The target is a DUF5615 domain-containing protein from Bacillota, possibly just one domain of it. The site combines a helical surface of hydrophobic and basic residues with an arginine-rich loop and strand.

Target sequence: MKFLVDVCAGGRLSAWLATAGHDVQEVRNRDRCMPDEQVMEWAVKEKRIIITADKDFGELSVARGQRHFGIIRLPDVPFALRTYLLGKVLERQVYISYLEEGSIITVSSRRIRVRKFNHLG

Starting antibody Fv: VH: EVQLQESGAELVRPGTSVKMSCKAAGYNITDSVMGWVKQRPGHGLEWIGDILMGTGYANYNEKFKGKATLTADTSSSTAYMQLSSLTSEDSALYYCARRSILDYDTDVYWGQGTLVTVSA VL: DIVMTQSPASLSASVGETVTITCRASENIRKDLTWYQQKQGKSPQLLVYNANKLAEGVPSRFSGSGSGTQFSLKINSLQPEDFGSYYCQHDSESSSTFGTGTKLEIK

Folding the sequences together gives this model.
């Protein structure tokens, strides 16, 4: 799968995904101060799933209808738990299908929630 | 269907601790979020905390930090709650409730409750 | 910390009446609200999730509505089995909050 990992999610997660065979790009390697809108444009151009630890990432841009190929918001928890939870999302085809449709998946230690892109329709 | 078996009623003295259990029969519960809820007579429901069984990671209501300790044993499909430094305010019915991290909104089952009575 | 306030705290009604119970959140929770029914001496039972979706097996005389900070549970044509207590609930990423509760009694 193709991912774009934002600065807040960190290099350990990018390495973990790369070791699992995924195609990973990191926002920090291009521009550590990149605005959310620009991150989302990059992800759309390259058809990447955005992974972020920022609970507010892209909130205004998504509300304004900016397209994306999925956003995964990860919790602020120890790395082992974060990768366990991300693994639960990535192992299930239903979540992958939601991401491909431009859904936001918010992950916590209690709950995996899907927020569909076109809820205004 | 998931069935939850809570441990039996407890009559305990102030200042002691009590440990209760909640067993999920017939299920691999690694993706289960096991919650604990307090209900006193004439009071509503009060969330204590929950634990993700497969990881042992727990969330607590701030009010119950230092009072309640949640643990999990995935090999026996059992969640535990220990209440420490018991007072009469801890006399209540304590429910466990199971949710799936994957189907959290719809996949909820409740135990029958464990009655704790703290009496001098 | 989100506070969930229900009203009324208690309500008397007759079989066949229609009642509405409200739940107010102290901040915007979108549609992230659950309703439970608790009959006396029983465990809570799921009624409504995501503010307006009926749980499996719940009669269509129950309906949930609202978003943001204001939510309602409506029970049309009350049946004898509907008397008991009702609680709203919100779950955040790391915590859970129940409403103050509403006791529905037979008149």
């Amino acid at each position: 799968m193709k991912f774009l990992v934002d600065v807040c999610a960190g290099g350990r997660l990018s390495a973990w995904l790369a070791t699992a065979g995924h195609d990973v790009q990191e926002v920090r390697n291009r521009d550590r101060c990149m605005p959310d809108e620009q991150v989302m444009e990059w992800a759309v151009k390259e058809k990447r799933i955005i992974i972020t630890a920022d609970k507010d990432f892209g909130e205004l841009s998504v509300a304004r209808g900016q397209r994306h190929f999925g956003i995964i918001r990860l919790p602020d928890v120890p790395f082992a738990l974060r990768t366990y939870l991300l693994g639960k999302v990535l192992e299930r085809q239903v979540y992958i299908s939601y991401l491909e449709e431009g859904s936001i998946i918010t992950v916590s230690s209690r709950r995996i929630r899907v927020r569909k892109f076109n809820h205004l329709g | 269907e998931v069935q939850l078996q809570e441990s039996g009623a407890e009559l305990v003295r102030p200042g002691t601790s009590v440990k209760m259990s909640c067993k999920a029969a017939g299920y691999n519960i690694t993706d289960s979020v096991m919650g604990w809820v307090k209900q006193r007579p004439g009071h509503g429901l009060e969330w204590i905390g929950d634990i993700l069984m497969g990881t042992g990671y727990a969330n607590y209501n701030e009010k119950f930090k230092g009072k309640a300790t949640l643990t999990a044993d995935t090999s026996s499909s059992t969640a535990y709650m220990q209440l420490s430094s018991l007072t009469s305010e801890d006399s209540a019915l304590y429910y466990c409730a199971r949710r799936s991290i994957l189907d959290y909104d719809t996949d909820v089952y409740w135990g029958q409750g464990t009655l704790v009575t703290v009496s001098a | 910390d989100i506070v969930m306030t229900q009203s009324p705290a208690s309500l008397s009604a007759s079989v066949g009446e229609t009642v509405t119970i409200t739940c107010r959140a102290s901040e915007n929770i979108r549609k992230d609200l659950t309703w439970y029914q608790q009959k006396q001496g029983k465990s809570p039972q799921l009624l409504v999730y995501n503010a307006n979706k009926l749980a499996e097996g719940v009669p269509s005389r129950f309906s949930g509505s609202g978003s943001g900070t204001q939510f309602s549970l409506k029970i049309n044509s009350l049946q004898p089995e509907d008397f008991g207590s009702y609680y709203c609930q919100h779950d955040s990423e790391s915590s859970s909050t129940f409403g103050t509760g509403t006791k529905l009694e037979i008149k």

The structures and the direction of each binding change come from computation, with no measurement to confirm them. Numbering runs sequentially along each chain. Antibody residues are marked heavy-chain or light-chain, and unmarked residues belong to the target. Each step is compared with the working design, the best so far.

The first step combines heavy-chain V33I and L52V. The original valine rests against R110, while the leucine grazes L81, Y84, L85 and S109. Predicted binding is much weaker, and both changes are dropped. Heavy-chain I33 still meets R110, but heavy-chain V52 no longer reaches L81 or L85, and heavy-chain I101 loses its packing against R110 and R111. The shorter side chain may leave a gap beside the helix.

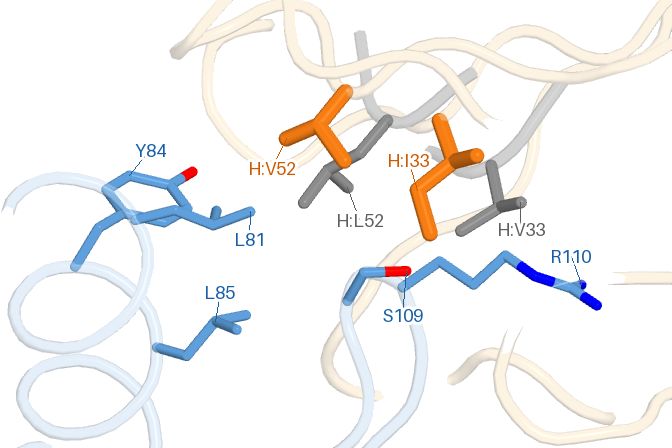
Heavy-chain L52V and V33I near L81, Y84, L85 and R110, with old side chains gray, new ones orange and target residues blue. Throughout, dashed lines are the polar contacts of just the one model drawn; the text goes by what most predictions agree on, which may be fewer bonds.

Next come heavy-chain Y57I and D105I, replacing a CDR-H2 tyrosine that lies against L81 and S109 and a CDR-H3 aspartate salt-bridged to R111. The pair ranks lower and is set aside. Heavy-chain I57 keeps the tyrosine's partners, but heavy-chain I105 only brushes R111, and heavy-chain D31 loses its salt bridge to K88. Losing charge pairs on so basic a surface is the likely cost.

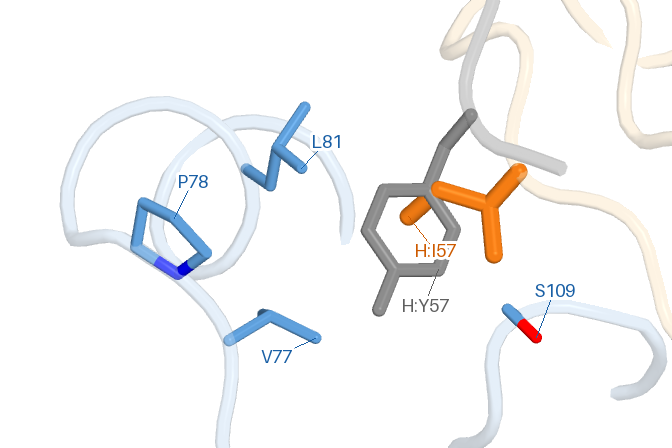
Heavy-chain Y57I with V77, P78, L81 and S109.

Step three pairs heavy-chain V33I with light-chain S96Y. The valine contacts R110, and the serine just skims it. The modelled interaction gets weaker, so neither stays. The tyrosine adds no real contact, and light-chain D91 switches its salt bridge from R110 to R111. Extra bulk may disturb how R110 is held.

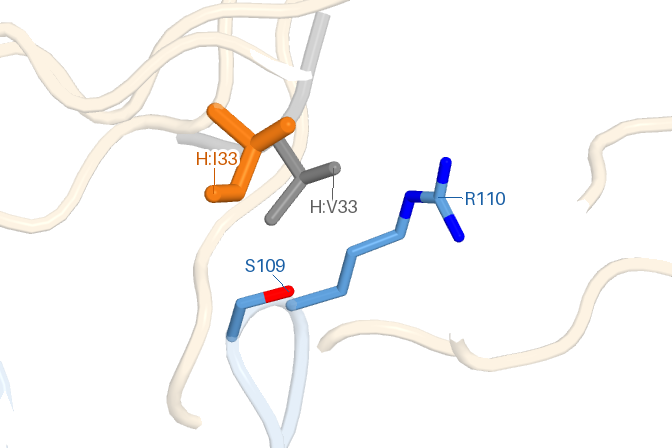
Heavy-chain V33I beside S109 and R110.

Heavy-chain L52R and L102M follow. The first leucine lightly touches L81, Y84, L85 and S109; the second, in CDR-H3, sits against R92 and Y95. This is predicted to be severely damaging and is discarded. No reliable pose emerges, leaving no contacts to interpret, though arginine seems a poor match for a greasy patch on a basic surface.

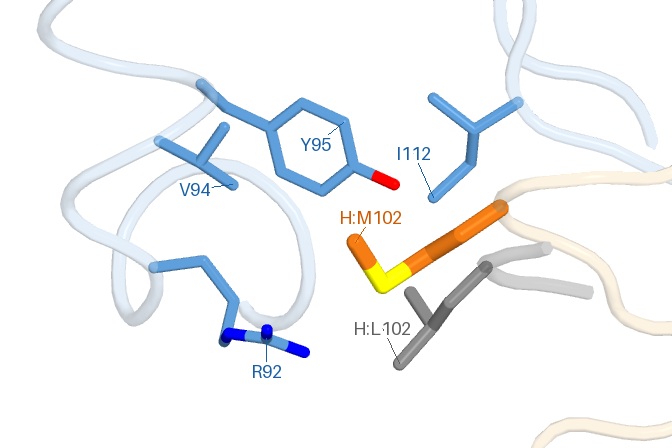
Heavy-chain L102M with R92, V94, Y95 and I112.

Step five makes heavy-chain I101L and light-chain D91N. The isoleucine contacts R110, R111 and I112 and pairs its backbone with that of I112, while the aspartate forms a salt bridge with R110. Predicted binding is stronger, and this becomes the working design. The leucine keeps those contacts and also reaches L85, perhaps because it branches farther from the backbone. The asparagine trades the salt bridge for a backbone hydrogen bond with R111. Either change could be responsible.

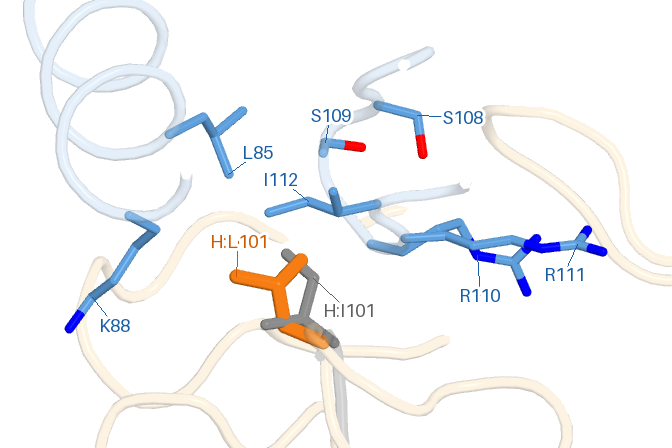
Heavy-chain I101L with L85, R110, R111 and I112.

Then come heavy-chain L102F and light-chain S92A. The leucine contacts R92 and Y95, with a backbone hydrogen bond to the latter, and the serine has a backbone hydrogen bond with R110. Together they are predicted to improve binding, and both are kept. The phenylalanine spans K88, R92, Y95 and I112, while alanine preserves the bond to R110. A broad ring plausibly suits this mix of nonpolar groups and long lysine and arginine stems.

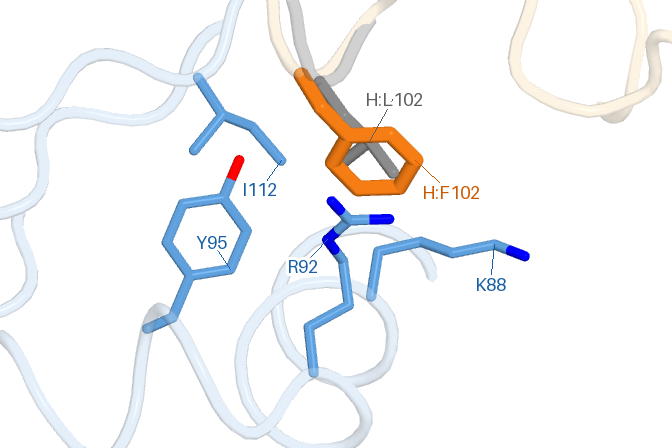
Heavy-chain L102F with K88, R92, Y95 and I112.

Step seven combines heavy-chain T106P with light-chain N91D, a return to the starting residue. The threonine has no consistent target contact, and the asparagine has its backbone bond with R111. The result ranks higher and takes over as the working design. The aspartate recovers the R110 salt bridge and adds a backbone hydrogen bond with R113. Heavy-chain D31 gains a salt bridge to R92, while heavy-chain Y104 leaves R110 and R111. The proline hardly touches R111, so any contribution from it may come through shaping CDR-H3.

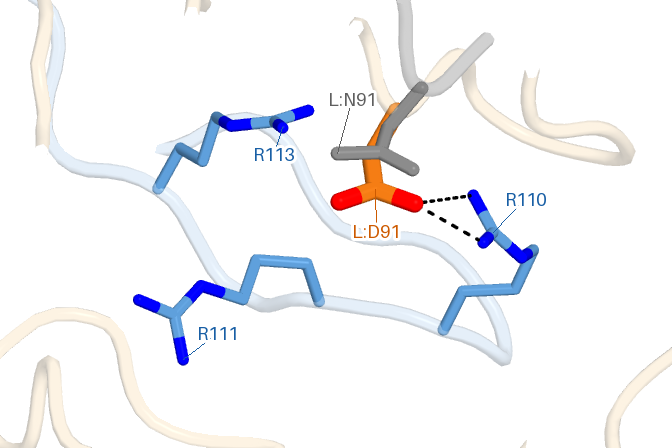
Light-chain N91D with R110, R111 and R113.

In CDR-H2, heavy-chain L52Y and Y57L exchange residue types. The leucine skims L81, Y84, L85 and S109, and the tyrosine leans on L81 and S109. Predicted binding is weaker, and the exchange is dropped. The new tyrosine does pack against Y84 and L85, and the new leucine keeps the old partners, but heavy-chain D50 and N59 stop packing against R110. A local gain may come at the expense of the neighbouring fit.

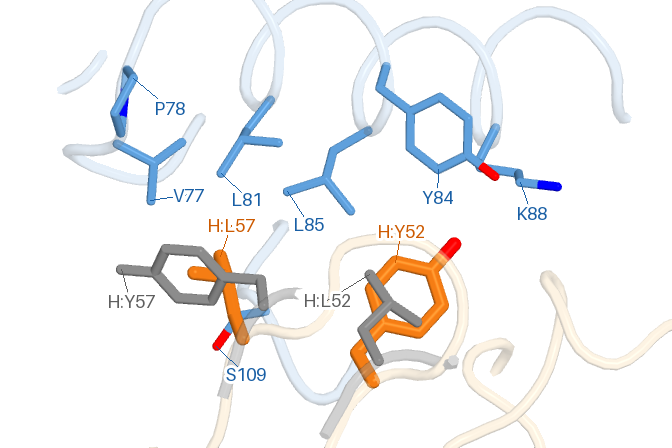
Heavy-chain L52Y and Y57L with L81, Y84, L85 and S109.

Step nine tries heavy-chain L101G and light-chain S96R. The leucine contacts L85, R111 and I112, and the serine sits at the edge of R110. The design ranks far lower and is abandoned. It yields no dependable pose. Removing a hydrophobic anchor and placing a positive charge near R110 are both plausible causes.

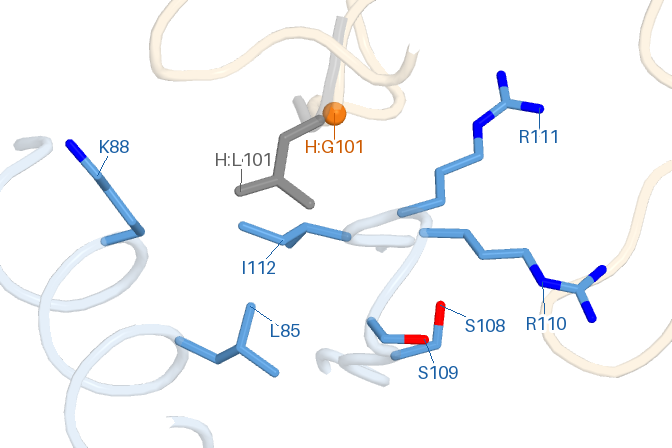
Heavy-chain L101G with L85, R110, R111 and I112.

Heavy-chain T30D and light-chain K53N act at the periphery, where the threonine grazes Y84 and K88 and the lysine has no lasting contact. Predicted binding is about unchanged, so the working design stands. The aspartate only brushes Y84, and the asparagine stays clear of the target. Without a bridge to K88, the added negative charge apparently buys little.

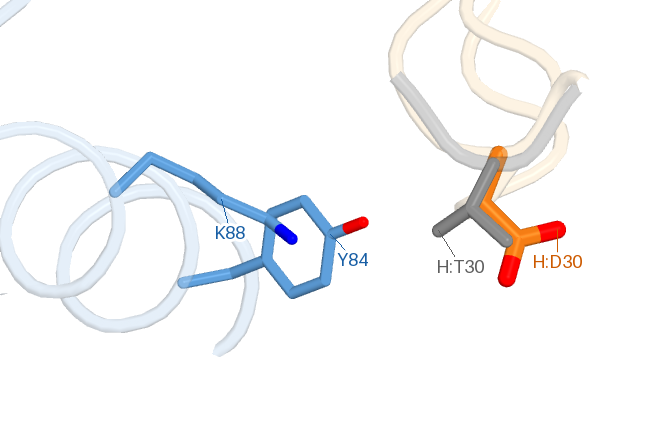
Heavy-chain T30D near Y84 and K88.

Step eleven makes heavy-chain V33I and L101I. The valine meets R110, and the leucine meets L85, R111 and I112. The pair is predicted to be tolerated, with no clear gain, and is not adopted. Heavy-chain I33 still contacts R110. Heavy-chain I101 retains packing and backbone pairing with I112 but loses L85 and R111. Reaching L85 therefore looks dispensable here, and the partner changes become the likelier culprits in steps one and three.

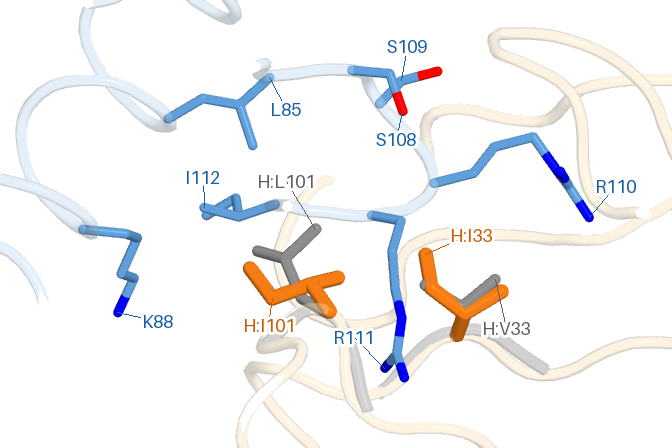
Heavy-chain L101I and V33I with L85, R110, R111 and I112.

Heavy-chain P106D comes with light-chain S94T, replacing residues that lightly touch R111 and R110, respectively. The modelled interaction stays about the same, and neither is carried forward. The aspartate forms a salt bridge with R111, while the threonine remains marginal. Heavy-chain R99 also moves close to R111, so repulsion may offset the new bridge.

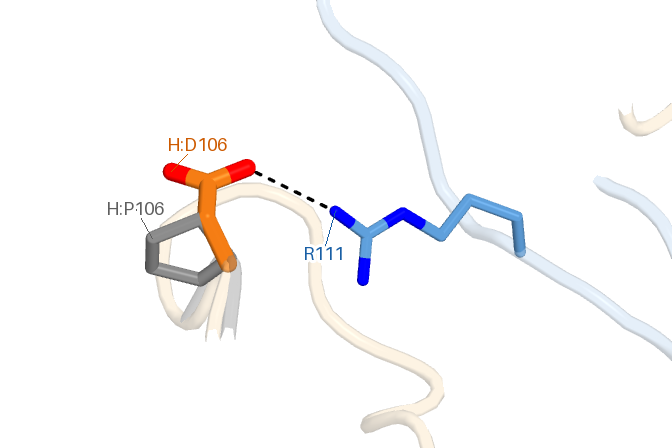
Heavy-chain P106D next to R111.

Step thirteen joins heavy-chain L101I to D103L. The leucine contacts L85, R111 and I112. The aspartate hydrogen-bonds to Y95 and to the backbones of I112 and V114, and lies against I112 and R113. Predicted binding is far weaker, and both are rejected. Heavy-chain I101 keeps its I112 pairing, but heavy-chain L103 merely packs against R111 and R113, and heavy-chain S100, F102 and D105 lose their backbone bonds with R111. Since L101I was tolerated in step eleven, losing the aspartate's polar network is the probable cause.

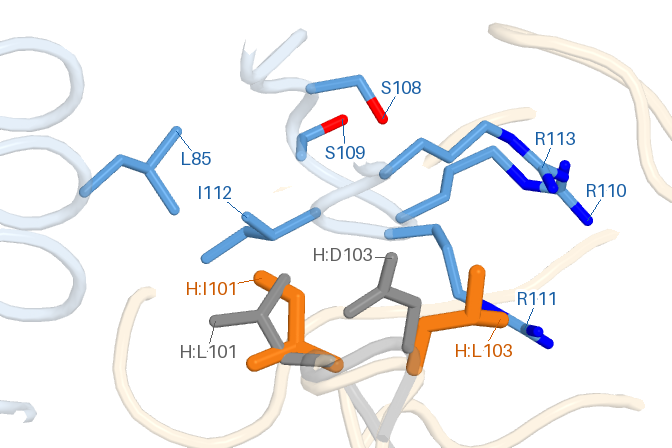
Heavy-chain L101I and D103L with L85, R111, I112 and R113.

Heavy-chain D103K and light-chain R30I come next. The aspartate links Y95, I112 and V114, while the arginine bridges to E59 but lies near the like-charged R115. The changes are predicted to impair binding and are not kept. The lysine preserves backbone pairing with I112, yet loses the bonds to Y95 and V114 and brings positive charge near R111. The isoleucine makes no stable contact. Both losses could matter.

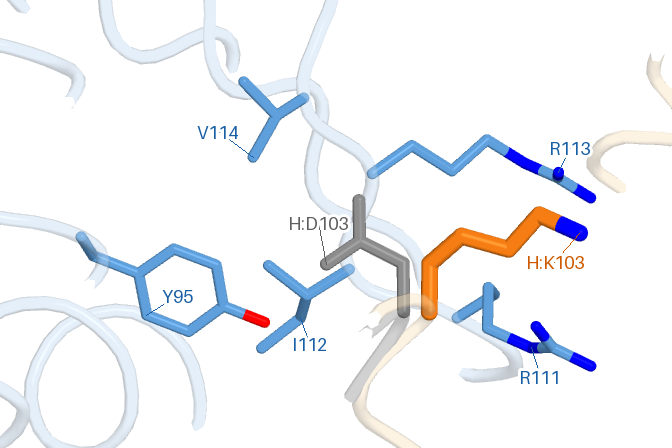
Heavy-chain D103K with Y95, R111, I112, R113 and V114.

Step fifteen makes heavy-chain L101S and light-chain S95L. The leucine lies against L85, R111 and I112, and the serine has a backbone hydrogen bond with R110. The modelled interaction gets weaker, leaving the working design in place. Backbone bonds survive at both positions, but heavy-chain S101 loses all the leucine's packing. Backbone pairing alone seems insufficient there.

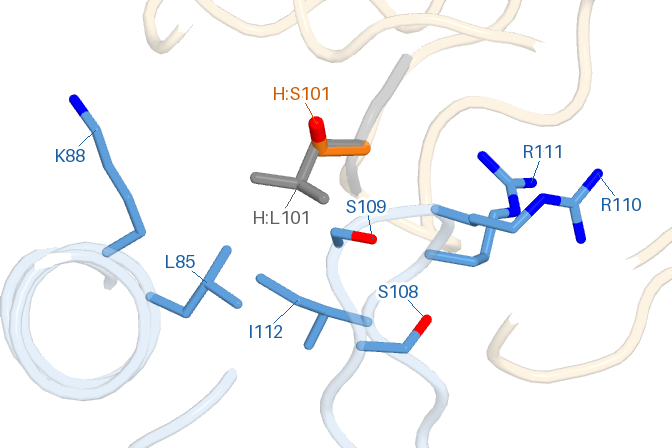
Heavy-chain L101S with L85, R111 and I112.

Heavy-chain D31Y and S100G replace a CDR-H1 aspartate salt-bridged to K88 and R92 and a serine with a backbone bond to R111. This design ranks lower and is dropped. The tyrosine contacts K88 and hydrogen-bonds to E91, but cannot replace the salt bridges. Glycine keeps the R111 bond, yet may loosen CDR-H3, since heavy-chain L101 loses L85 and heavy-chain D103 stops packing against I112.

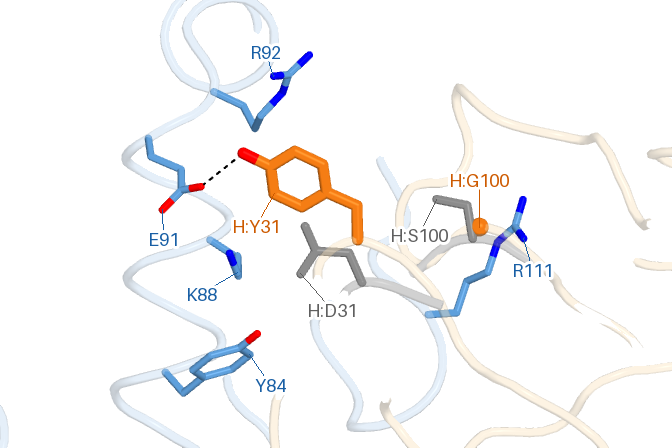
Heavy-chain D31Y and S100G with K88, E91, R92 and R111.

The best design overall comes from step seven and carries heavy-chain I101L, L102F and T106P plus light-chain S92A. It ranks far higher than the start, with a confidently predicted interface.

Final sequence: VH: EVQLQESGAELVRPGTSVKMSCKAAGYNITDSVMGWVKQRPGHGLEWIGDILMGTGYANYNEKFKGKATLTADTSSSTAYMQLSSLTSEDSALYYCARRSLFDYDPDVYWGQGTLVTVSA VL: DIVMTQSPASLSASVGETVTITCRASENIRKDLTWYQQKQGKSPQLLVYNANKLAEGVPSRFSGSGSGTQFSLKINSLQPEDFGSYYCQHDAESSSTFGTGTKLEIK

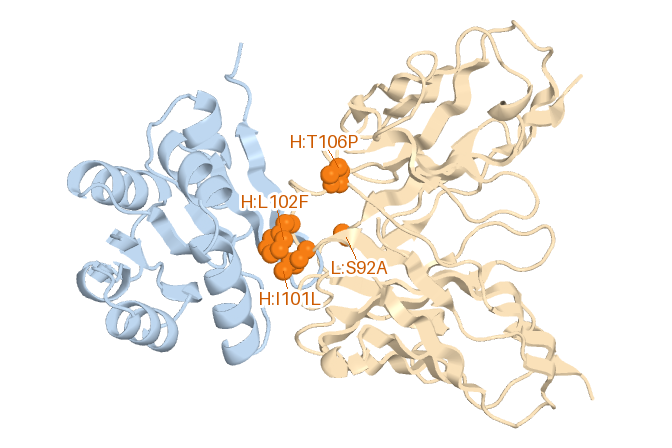
The whole final complex, with the target pale blue, the binder pale orange and side chains that differ from the start as orange spheres.

For this target, the predictions favor a CDR-H3 that pairs with the backbone of I112 and presents hydrophobic side chains: leucine or isoleucine at heavy-chain position 101, and phenylalanine at 102 against K88, R92, Y95 and I112. Beside them, heavy-chain D103 supplies hydrogen bonds to Y95 and V114. The surrounding basic residues suit well-placed aspartates, with heavy-chain D31 at K88 and R92, heavy-chain D50 and light-chain D91 at R110, and light-chain D32 at R113 and R115. Near L81 and Y84, the favored designs retain heavy-chain L52 and Y57.

The predictions argue against shrinking heavy-chain position 101, replacing heavy-chain D31 or D103, and putting bulk or positive charge at light-chain position 96 near R110. Extra acidic residues at the margins bring no clear predicted gain. Because every step changes a pair of residues, these preferences for individual positions remain inferences.